Researcher: The target is a DUF2691 domain-containing protein from Sporomusaceae, possibly a single domain of it: MYRGIRFQIPNEYGKFIAGILEPIDCVNFEWRVDFHTEIWKSVNGKLGEELFPDSVIKGADFFDLINSNTYYLIFANIQAYPEGSTSQSRIHKYEDFIASECQIIMLVADSSYVDVYCKEPLLIEKMHENAKSKGFESLKYIDENDSRTGIFV

The starting design is a 93-residue minibinder: SREERRRRREEEFKEYKRELAELQQKFNLAAQDDDTTLEQATEIIREMLKAFAAMYKFLDASDDDVDLKEEFVDSPYNRYIYLYNEFKARKEQ

Co-folded model of the target and the binder:
Amino acid sequence: MYRGIRFQIPNEYGKFIAGILEPIDCVNFEWRVDFHTEIWKSVNGKLGEELFPDSVIKGADFFDLINSNTYYLIFANIQAYPEGSTSQSRIHKYEDFIASECQIIMLVADSSYVDVYCKEPLLIEKMHENAKSKGFESLKYIDENDSRTGIFV
Amino acid sequence: SREERRRRREEEFKEYKRELAELQQKFNLAAQDDDTTLEQATEIIREMLKAFAAMYKFLDASDDDVDLKEEFVDSPYNRYIYLYNEFKARKEQ
């Protein structure tokens, strides 16, 4: 059973969140950005302001932020919850994710290493196809044999 | 005013965060460059630890920002040391 996908993005300014999540209808979720997340808008080729103004972001605003800006990813833990979710539990490991209302987690480490966990198997396949078509490096599935025990970056 | 002082502190904190982010970007680029020496990586880590210490000192002087202090207690320092150890292990092989 696939849990998600893993791949590498270029260590560059860009719109990589929008590219990674293209198969996702982002407007249908409430997005939660972990406080360790460090993503900075590009201003004159340098780090400007943080991309996300709040830790909980409506889907339409999330969509606008990731598509309307150029940014640099350092670390990210970004989670998609169904609209109206009241879940307050922290997710530290895969079992916590499965037990939660969270549907998608995107993790970025060291500006380049991306994991995306997703509960919907068909969506995992669409995200894999999308990542392949965009040429992201080292693309593979994450399955139950993955040795990683934590979901934090 | 109270609102103005809070806004000013928040902006100053953002400047510390941006400086740390710039150093983290520098390290992430260096770590991905095959030509980077252990000495070069170590120097960037030293700069990061100095910037973190300055930010922590700023937060400690601002008693109103307890949540921000908690945010940095275990994460930035441990992350920097972890990245250094991974880099060092890679280069020593």
């Amino acid at each position: 059973m696939y849990r998600g996908i893993r791949f590498q993005i270029p260590n560059e300014y860009g719109k990589f969140i929008a590219g990674i999540l293209e198969p996702i209808d982002c407007v249908n979720f409430e997005w939660r950005v972990d406080f360790h997340t460090e993503i900075w808008k590009s201003v004159n080729g340098k780090l400007g302001e943080e991309l996300f103004p709040d830790s909980v972001i409506k889907g339409a605003d999330f969509f606008d932020l990731i598509n309307s800006n150029t940014y640099y990813l350092i670390f990210a833990n970004i989670q998609a919850y169904p609209e109206g979710s009241t879940s307050q539990s922290r997710i530290h490991k895969y079992e916590d994710f499965i037990a939660s209302e969270c549907q998608i987690i995107m993790l970025v480490a060291d500006s380049s290493y991306v994991d995306v966990y997703c509960k919907e198997p068909l969506l995992i396949e669409k995200m894999h196809e999308n990542a392949k078509s965009k040429g992201f490096e080292s693309l593979k599935y994450i399955d139950e044999n993955d040795s990683r025990t934590g979901i934090f970056v | 005013s109270r609102e103005e002082r809070r806004r000013r502190r928040e902006e100053e904190f953002k400047e510390y965060k941006r400086e740390l982010a710039e150093l983290q970007q520098k390290f992430n680029l260096a770590a991905q460059d095959d030509d980077t020496t252990l000495e070069q990586a170590t120097e960037i880590i030293r700069e990061m630890l100095k910037a973190f210490a300055a930010m922590y000192k700023f937060l400690d002087a601002s008693d109103d920002d307890v949540d921000l202090k908690e945010e940095f207690v275990d994460s930035p320092y441990n992350r920097y040391i972890y990245l250094y150890n991974e880099f060092k292990a890679r280069k020593e092989q």

Where do they meet?

Modeller: Binder helices 1 and 3 lie against target strands bearing Glu38, Trp40, Leu47, Tyr72, Ile74 and Phe75, and loops bearing Asn11, Phe35 and Asp110. All structures and binding effects here are computed and would need testing by experiment. Each round is compared with the parent, the best design so far.

Researcher: What does Gln24 to Trp do, on helix 1?

Modeller: It ranks lower. Glutamine rests against the target's Ile74 and Phe75. Tryptophan keeps Ile74, leaves Phe75 and reaches Tyr72, Asp110 and Ser111. Binder Asn28 loses contact with Asp110 and binder Gln32 its hydrogen bond to Asn11, so the bulky ring may disturb its neighbours.

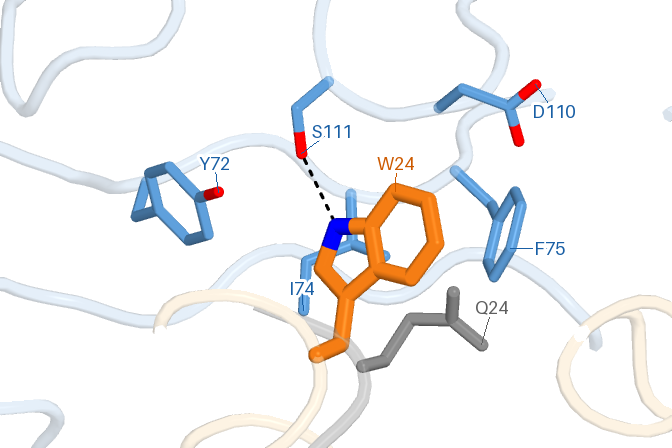
Gln24 to Trp, old side chain gray and new orange, with target Tyr72, Ile74, Phe75, Asp110 and Ser111 in blue. The close-ups each come from a single predicted structure, whose polar contacts are dashed; a bond that most other predictions lack is treated as absent in the text.

Researcher: And Gln32 to Tyr, further along that helix?

Modeller: Predicted binding is weaker. Glutamine hydrogen-bonds to the target's Asn11, Ser112 and Asp110 backbone. Tyrosine still touches Asn11 but bonds only to Ser112. An amide, both donor and acceptor, seems better suited to these polar loops.

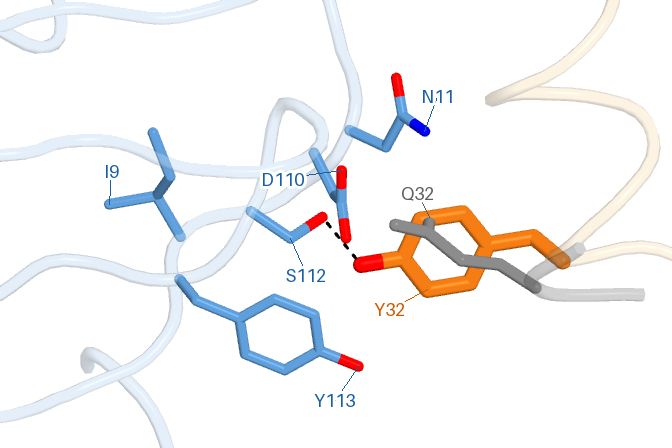
Gln32 to Tyr with target Asn11, Asp110 and Ser112.

Researcher: What about Arg18 to Trp with Leu83 to Phe?

Modeller: The pair is expected to hurt. On helix 1, tryptophan keeps contact with target Trp40 and bonds to nearby backbone, but gives up arginine's packing on Leu47 and salt bridge with Glu49. On helix 3, leucine only grazes target Asp110, while phenylalanine settles against Phe75. Their effects can't be separated.

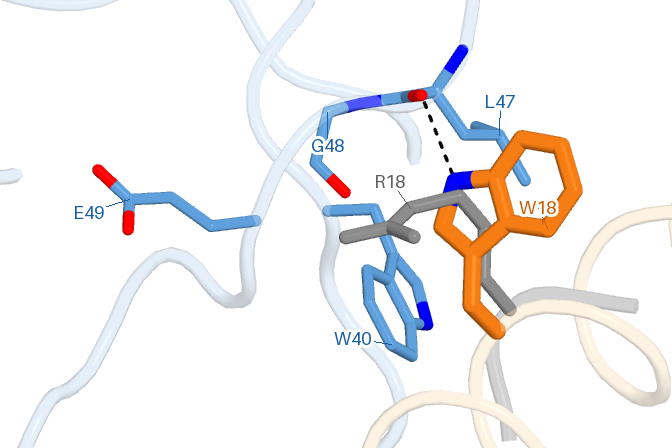
Arg18 to Trp with target Trp40, Leu47, Gly48 and Glu49.

Researcher: How does Ser75 to Thr fare, on helix 3?

Modeller: It ranks about level, so the parent stays. Serine just brushes target His36 and threonine has no lasting contact, so little seems to be at stake.

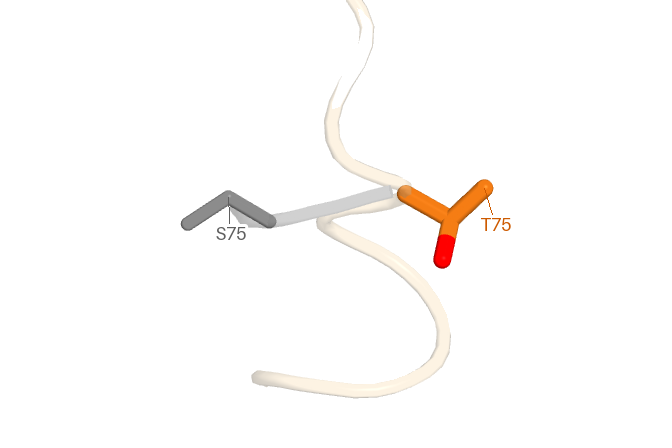
Ser75 to Thr, with the old binder laid onto the new pose and no target residue near enough to draw.

Researcher: And Ala21 to His, on helix 1?

Modeller: That ranks far lower. Alanine's methyl group sits against target Trp40, and with histidine the complex has no reliable predicted arrangement. There is probably too little room for a ring.

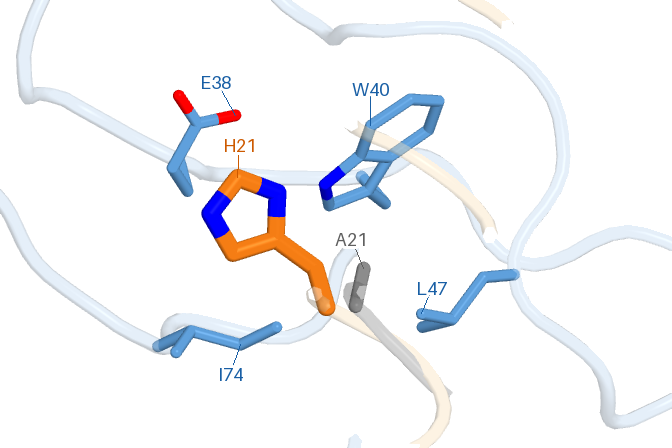
Ala21 to His with target Glu38, Trp40, Leu47 and Ile74.

Researcher: What happens with Gln25 to Ser and Glu71 to Trp?

Modeller: The design is predicted to bind more weakly. Serine stays against target Tyr72 and bonds to it, dropping glutamine's hydrogen bond to Tyr13. On helix 3, glutamate touches target Phe35, while tryptophan covers and hydrogen-bonds with both Phe35 and His36. Binder Arg79 leaves Phe75. These mixed changes don't show which substitution is responsible.

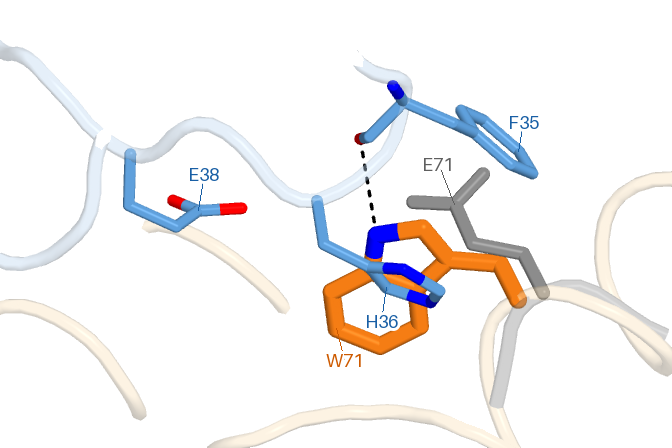
Glu71 to Trp with target Phe35, His36 and Glu38.

Researcher: And Gln32 to Ser with Arg79 to Ile?

Modeller: Predicted binding is much weaker, and neither new residue stays in touch with the target. Serine is probably too short for glutamine's hydrogen bonds around Asn11. Isoleucine, on helix 3, loses arginine's salt bridge with target Glu38 and its packing on Phe75. Either loss could matter.

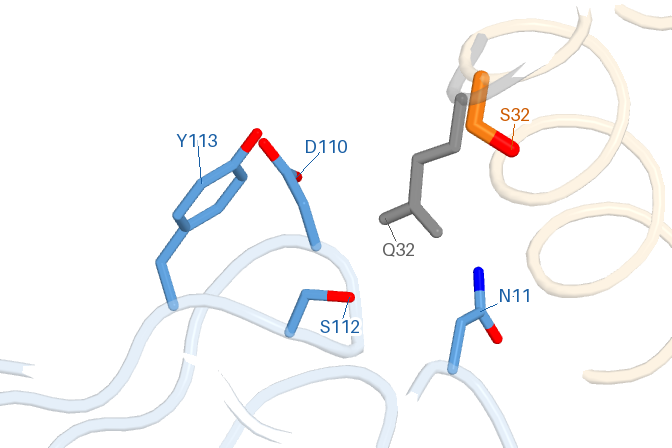
Gln32 to Ser with target Asn11, Asp110 and Ser112.

Researcher: What about Asn28 to Phe with Arg46 to Asn?

Modeller: This ranks higher and becomes the parent, with both substitutions. On helix 1, asparagine touches target Asp110 and bonds to Ser111. Phenylalanine trades that bond for packing on Ile74 and Phe75, hydrophobic partners that suit a ring. Binder Gln24 gains a hydrogen bond to Glu38, while binder Arg18 loses its bridge to Glu49. Position 46, on helix 2, has no lasting contact either way, so Phe28 is the likelier cause, though it isn't tried alone.

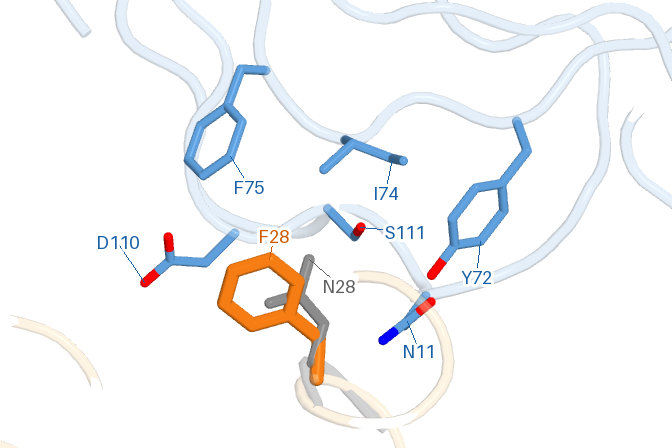
Asn28 to Phe with target Ile74, Phe75, Asp110 and Ser111.

Researcher: How do Arg18 to Tyr and Gln25 to Ile compare with that?

Modeller: Predicted binding is essentially unchanged, and the parent is kept. Like arginine, tyrosine lies on target Trp40 and Leu47 and bonds to backbone. Isoleucine swaps glutamine's bond to Tyr13 for packing across Tyr13, Tyr72 and Ile74. Binder Gln24 loses its bond to Glu38, and gains and losses may cancel.

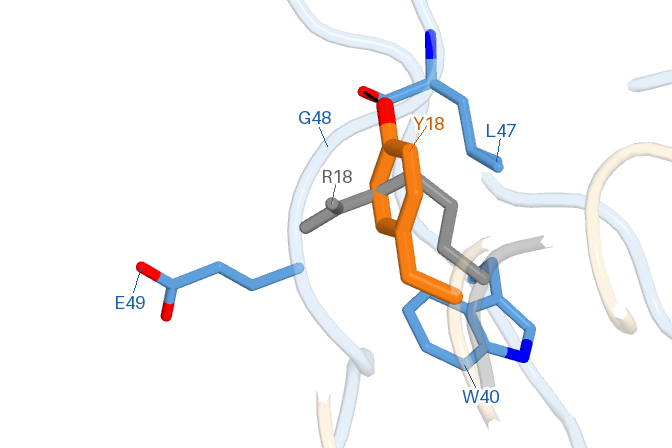
Arg18 to Tyr with target Trp40, Leu47, Gly48 and Glu49.

Researcher: And Gln32 to Arg?

Modeller: It is expected to hurt badly. Arginine keeps the hydrogen bond to target Ser112 but loses both the bond to Asn11 and the packing there. Like tyrosine and serine, it fails to bond with Asn11, which suggests that link matters.

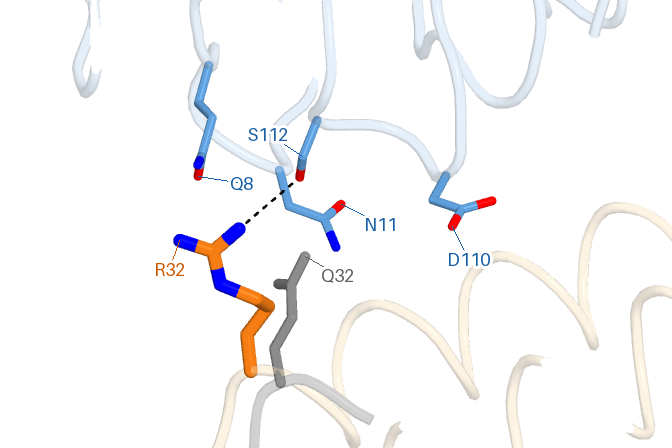
Gln32 to Arg with target Asn11, Asp110 and Ser112.

Researcher: What does Arg79 to Glu do?

Modeller: It ranks much lower. In this parent, arginine forms a salt bridge with target Glu38, lies on Phe75 and bonds to the Val153 backbone. Glutamate loses these and brings a negative charge near Asp110, which probably repels it.

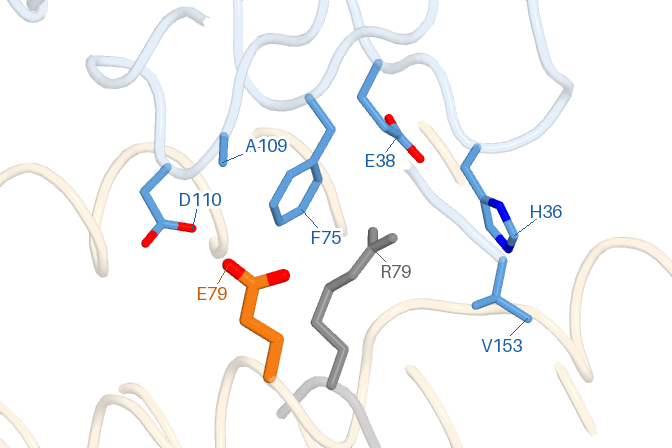
Arg79 to Glu with target Glu38, Phe75, Asp110 and Val153.

Researcher: And Pro76 to Arg, also on helix 3?

Modeller: That design is predicted to bind far more tightly and becomes the parent. Proline has no lasting target contact. Arginine forms a salt bridge with Glu38, lies against Phe75 and bonds to the backbones of His36 and Val153. Its length and positive charge appear well matched to this acidic, oxygen-rich spot. Binder Phe13, Leu68 and Lys69 also close around target Phe35, although binder Phe28 leaves Ile74 and Phe75.

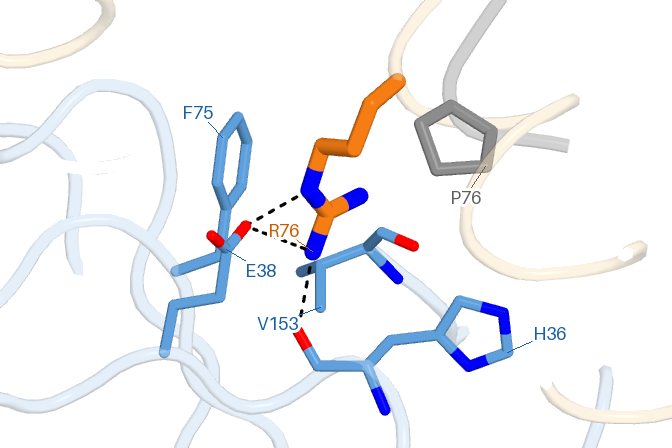
Pro76 to Arg with target His36, Glu38, Phe75 and Val153.

Researcher: With Arg76 in place, what does Arg79 to Glu do?

Modeller: Predicted binding is again much weaker. Arg79 now pairs with target Asp110, and glutamate, despite touching Phe75, replaces that attraction with like charges. Binder Arg76 also loses its bond to Val153, and binder Gln32 its bond to Asn11. The two arginines seem to do separate jobs.

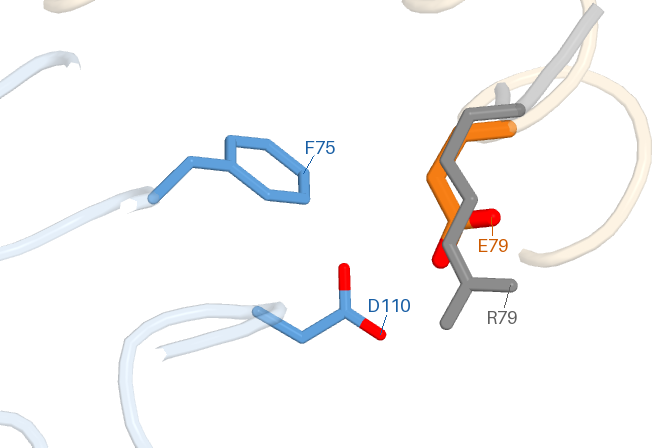
Arg79 to Glu with target Phe75 and Asp110.

Researcher: What about Leu68 to Glu, on helix 3?

Modeller: The ranking hardly moves, so leucine stays. Both side chains rest on target Phe35, suggesting that glutamate's carbon stem is enough for this contact.

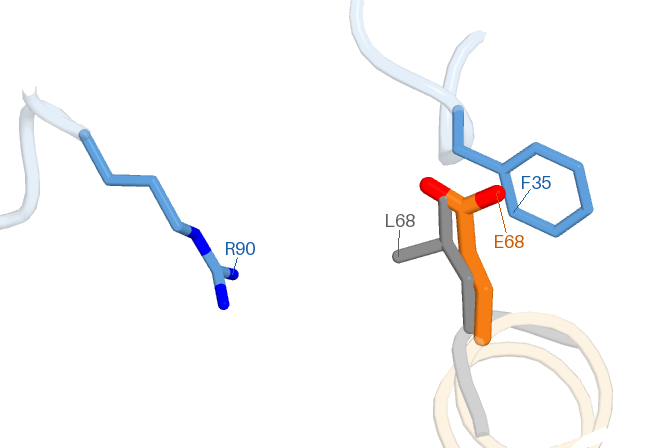
Leu68 to Glu with target Phe35 and Arg90.

Researcher: And Arg18 to Lys with Gln32 to Arg?

Modeller: Together they rank far lower. Lysine keeps target Trp40 and touches Gly48, but lacks arginine's bond to the Leu47 backbone. Arg32 bonds to Ser112 and the Asp110 backbone in place of Asn11. It ranked far lower alone in the previous parent, so it could explain this, leaving lysine's effect unknown.

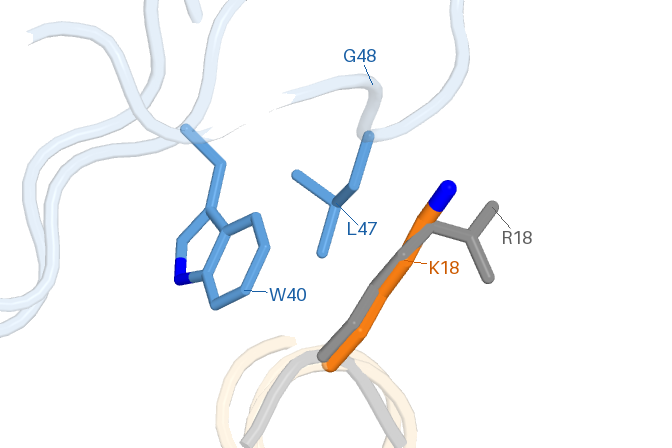
Arg18 to Lys with target Trp40, Leu47 and Gly48.

Researcher: What about Glu71 to Asp with Arg79 to Glu?

Modeller: They are expected to hurt greatly. Glu71 lies on target His36 and forms a salt bridge with target Arg90, whereas the shorter aspartate only hydrogen-bonds to His36. Glu79 touches Phe75 and Asp110, again putting like charges where arginine makes a salt bridge. That substitution does comparable harm alone, so aspartate's share is unclear.

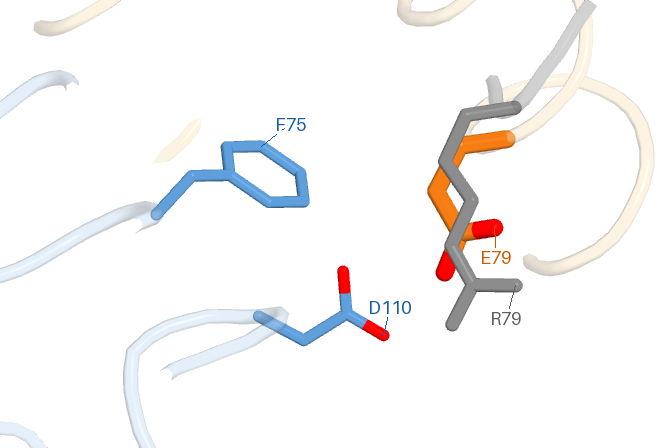
Arg79 to Glu with target Phe75 and Asp110.

Researcher: Which design is best overall?

Modeller: The one carrying Asn28 to Phe, Arg46 to Asn and Pro76 to Arg. It ranks far higher than the start, with a confidently predicted interface: SREERRRRREEEFKEYKRELAELQQKFFLAAQDDDTTLEQATEIINEMLKAFAAMYKFLDASDDDVDLKEEFVDSRYNRYIYLYNEFKARKEQ

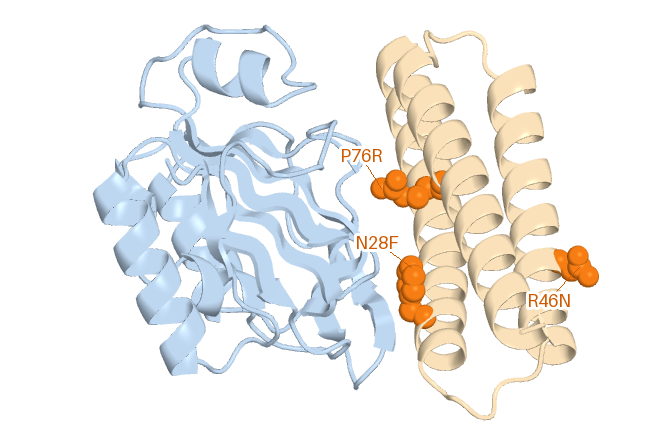
The final complex, target pale blue and binder pale orange, with side chains that differ from the start as orange spheres.

Researcher: So what does this target want from a binder?

Modeller: The predictions favor long, positive side chains on helix 3: Arg76 for target Glu38 and nearby backbone oxygens, and Arg79 for Asp110. Around them, binder Phe13, Leu68, Lys69 and Phe72 cover target Phe35, and binder Tyr80 meets Phe75.

On helix 1, they favor a small residue at 21 against target Trp40, flanked by binder Lys17 and Arg18, and glutamine at 32 to bond with Asn11. Glutamine at 24, beside target Glu38 and Ile74, ranks above tryptophan. Phenylalanine at 28 appears useful, although it arrives with another substitution and ends up resting only on Asp110.

There is some latitude at binder positions 68 and 75, and for Tyr18 paired with Ile25. The predictions argue against a negative charge at 79, bulky rings at 21 or 24, and replacements at 32 that give up the hydrogen bond to target Asn11.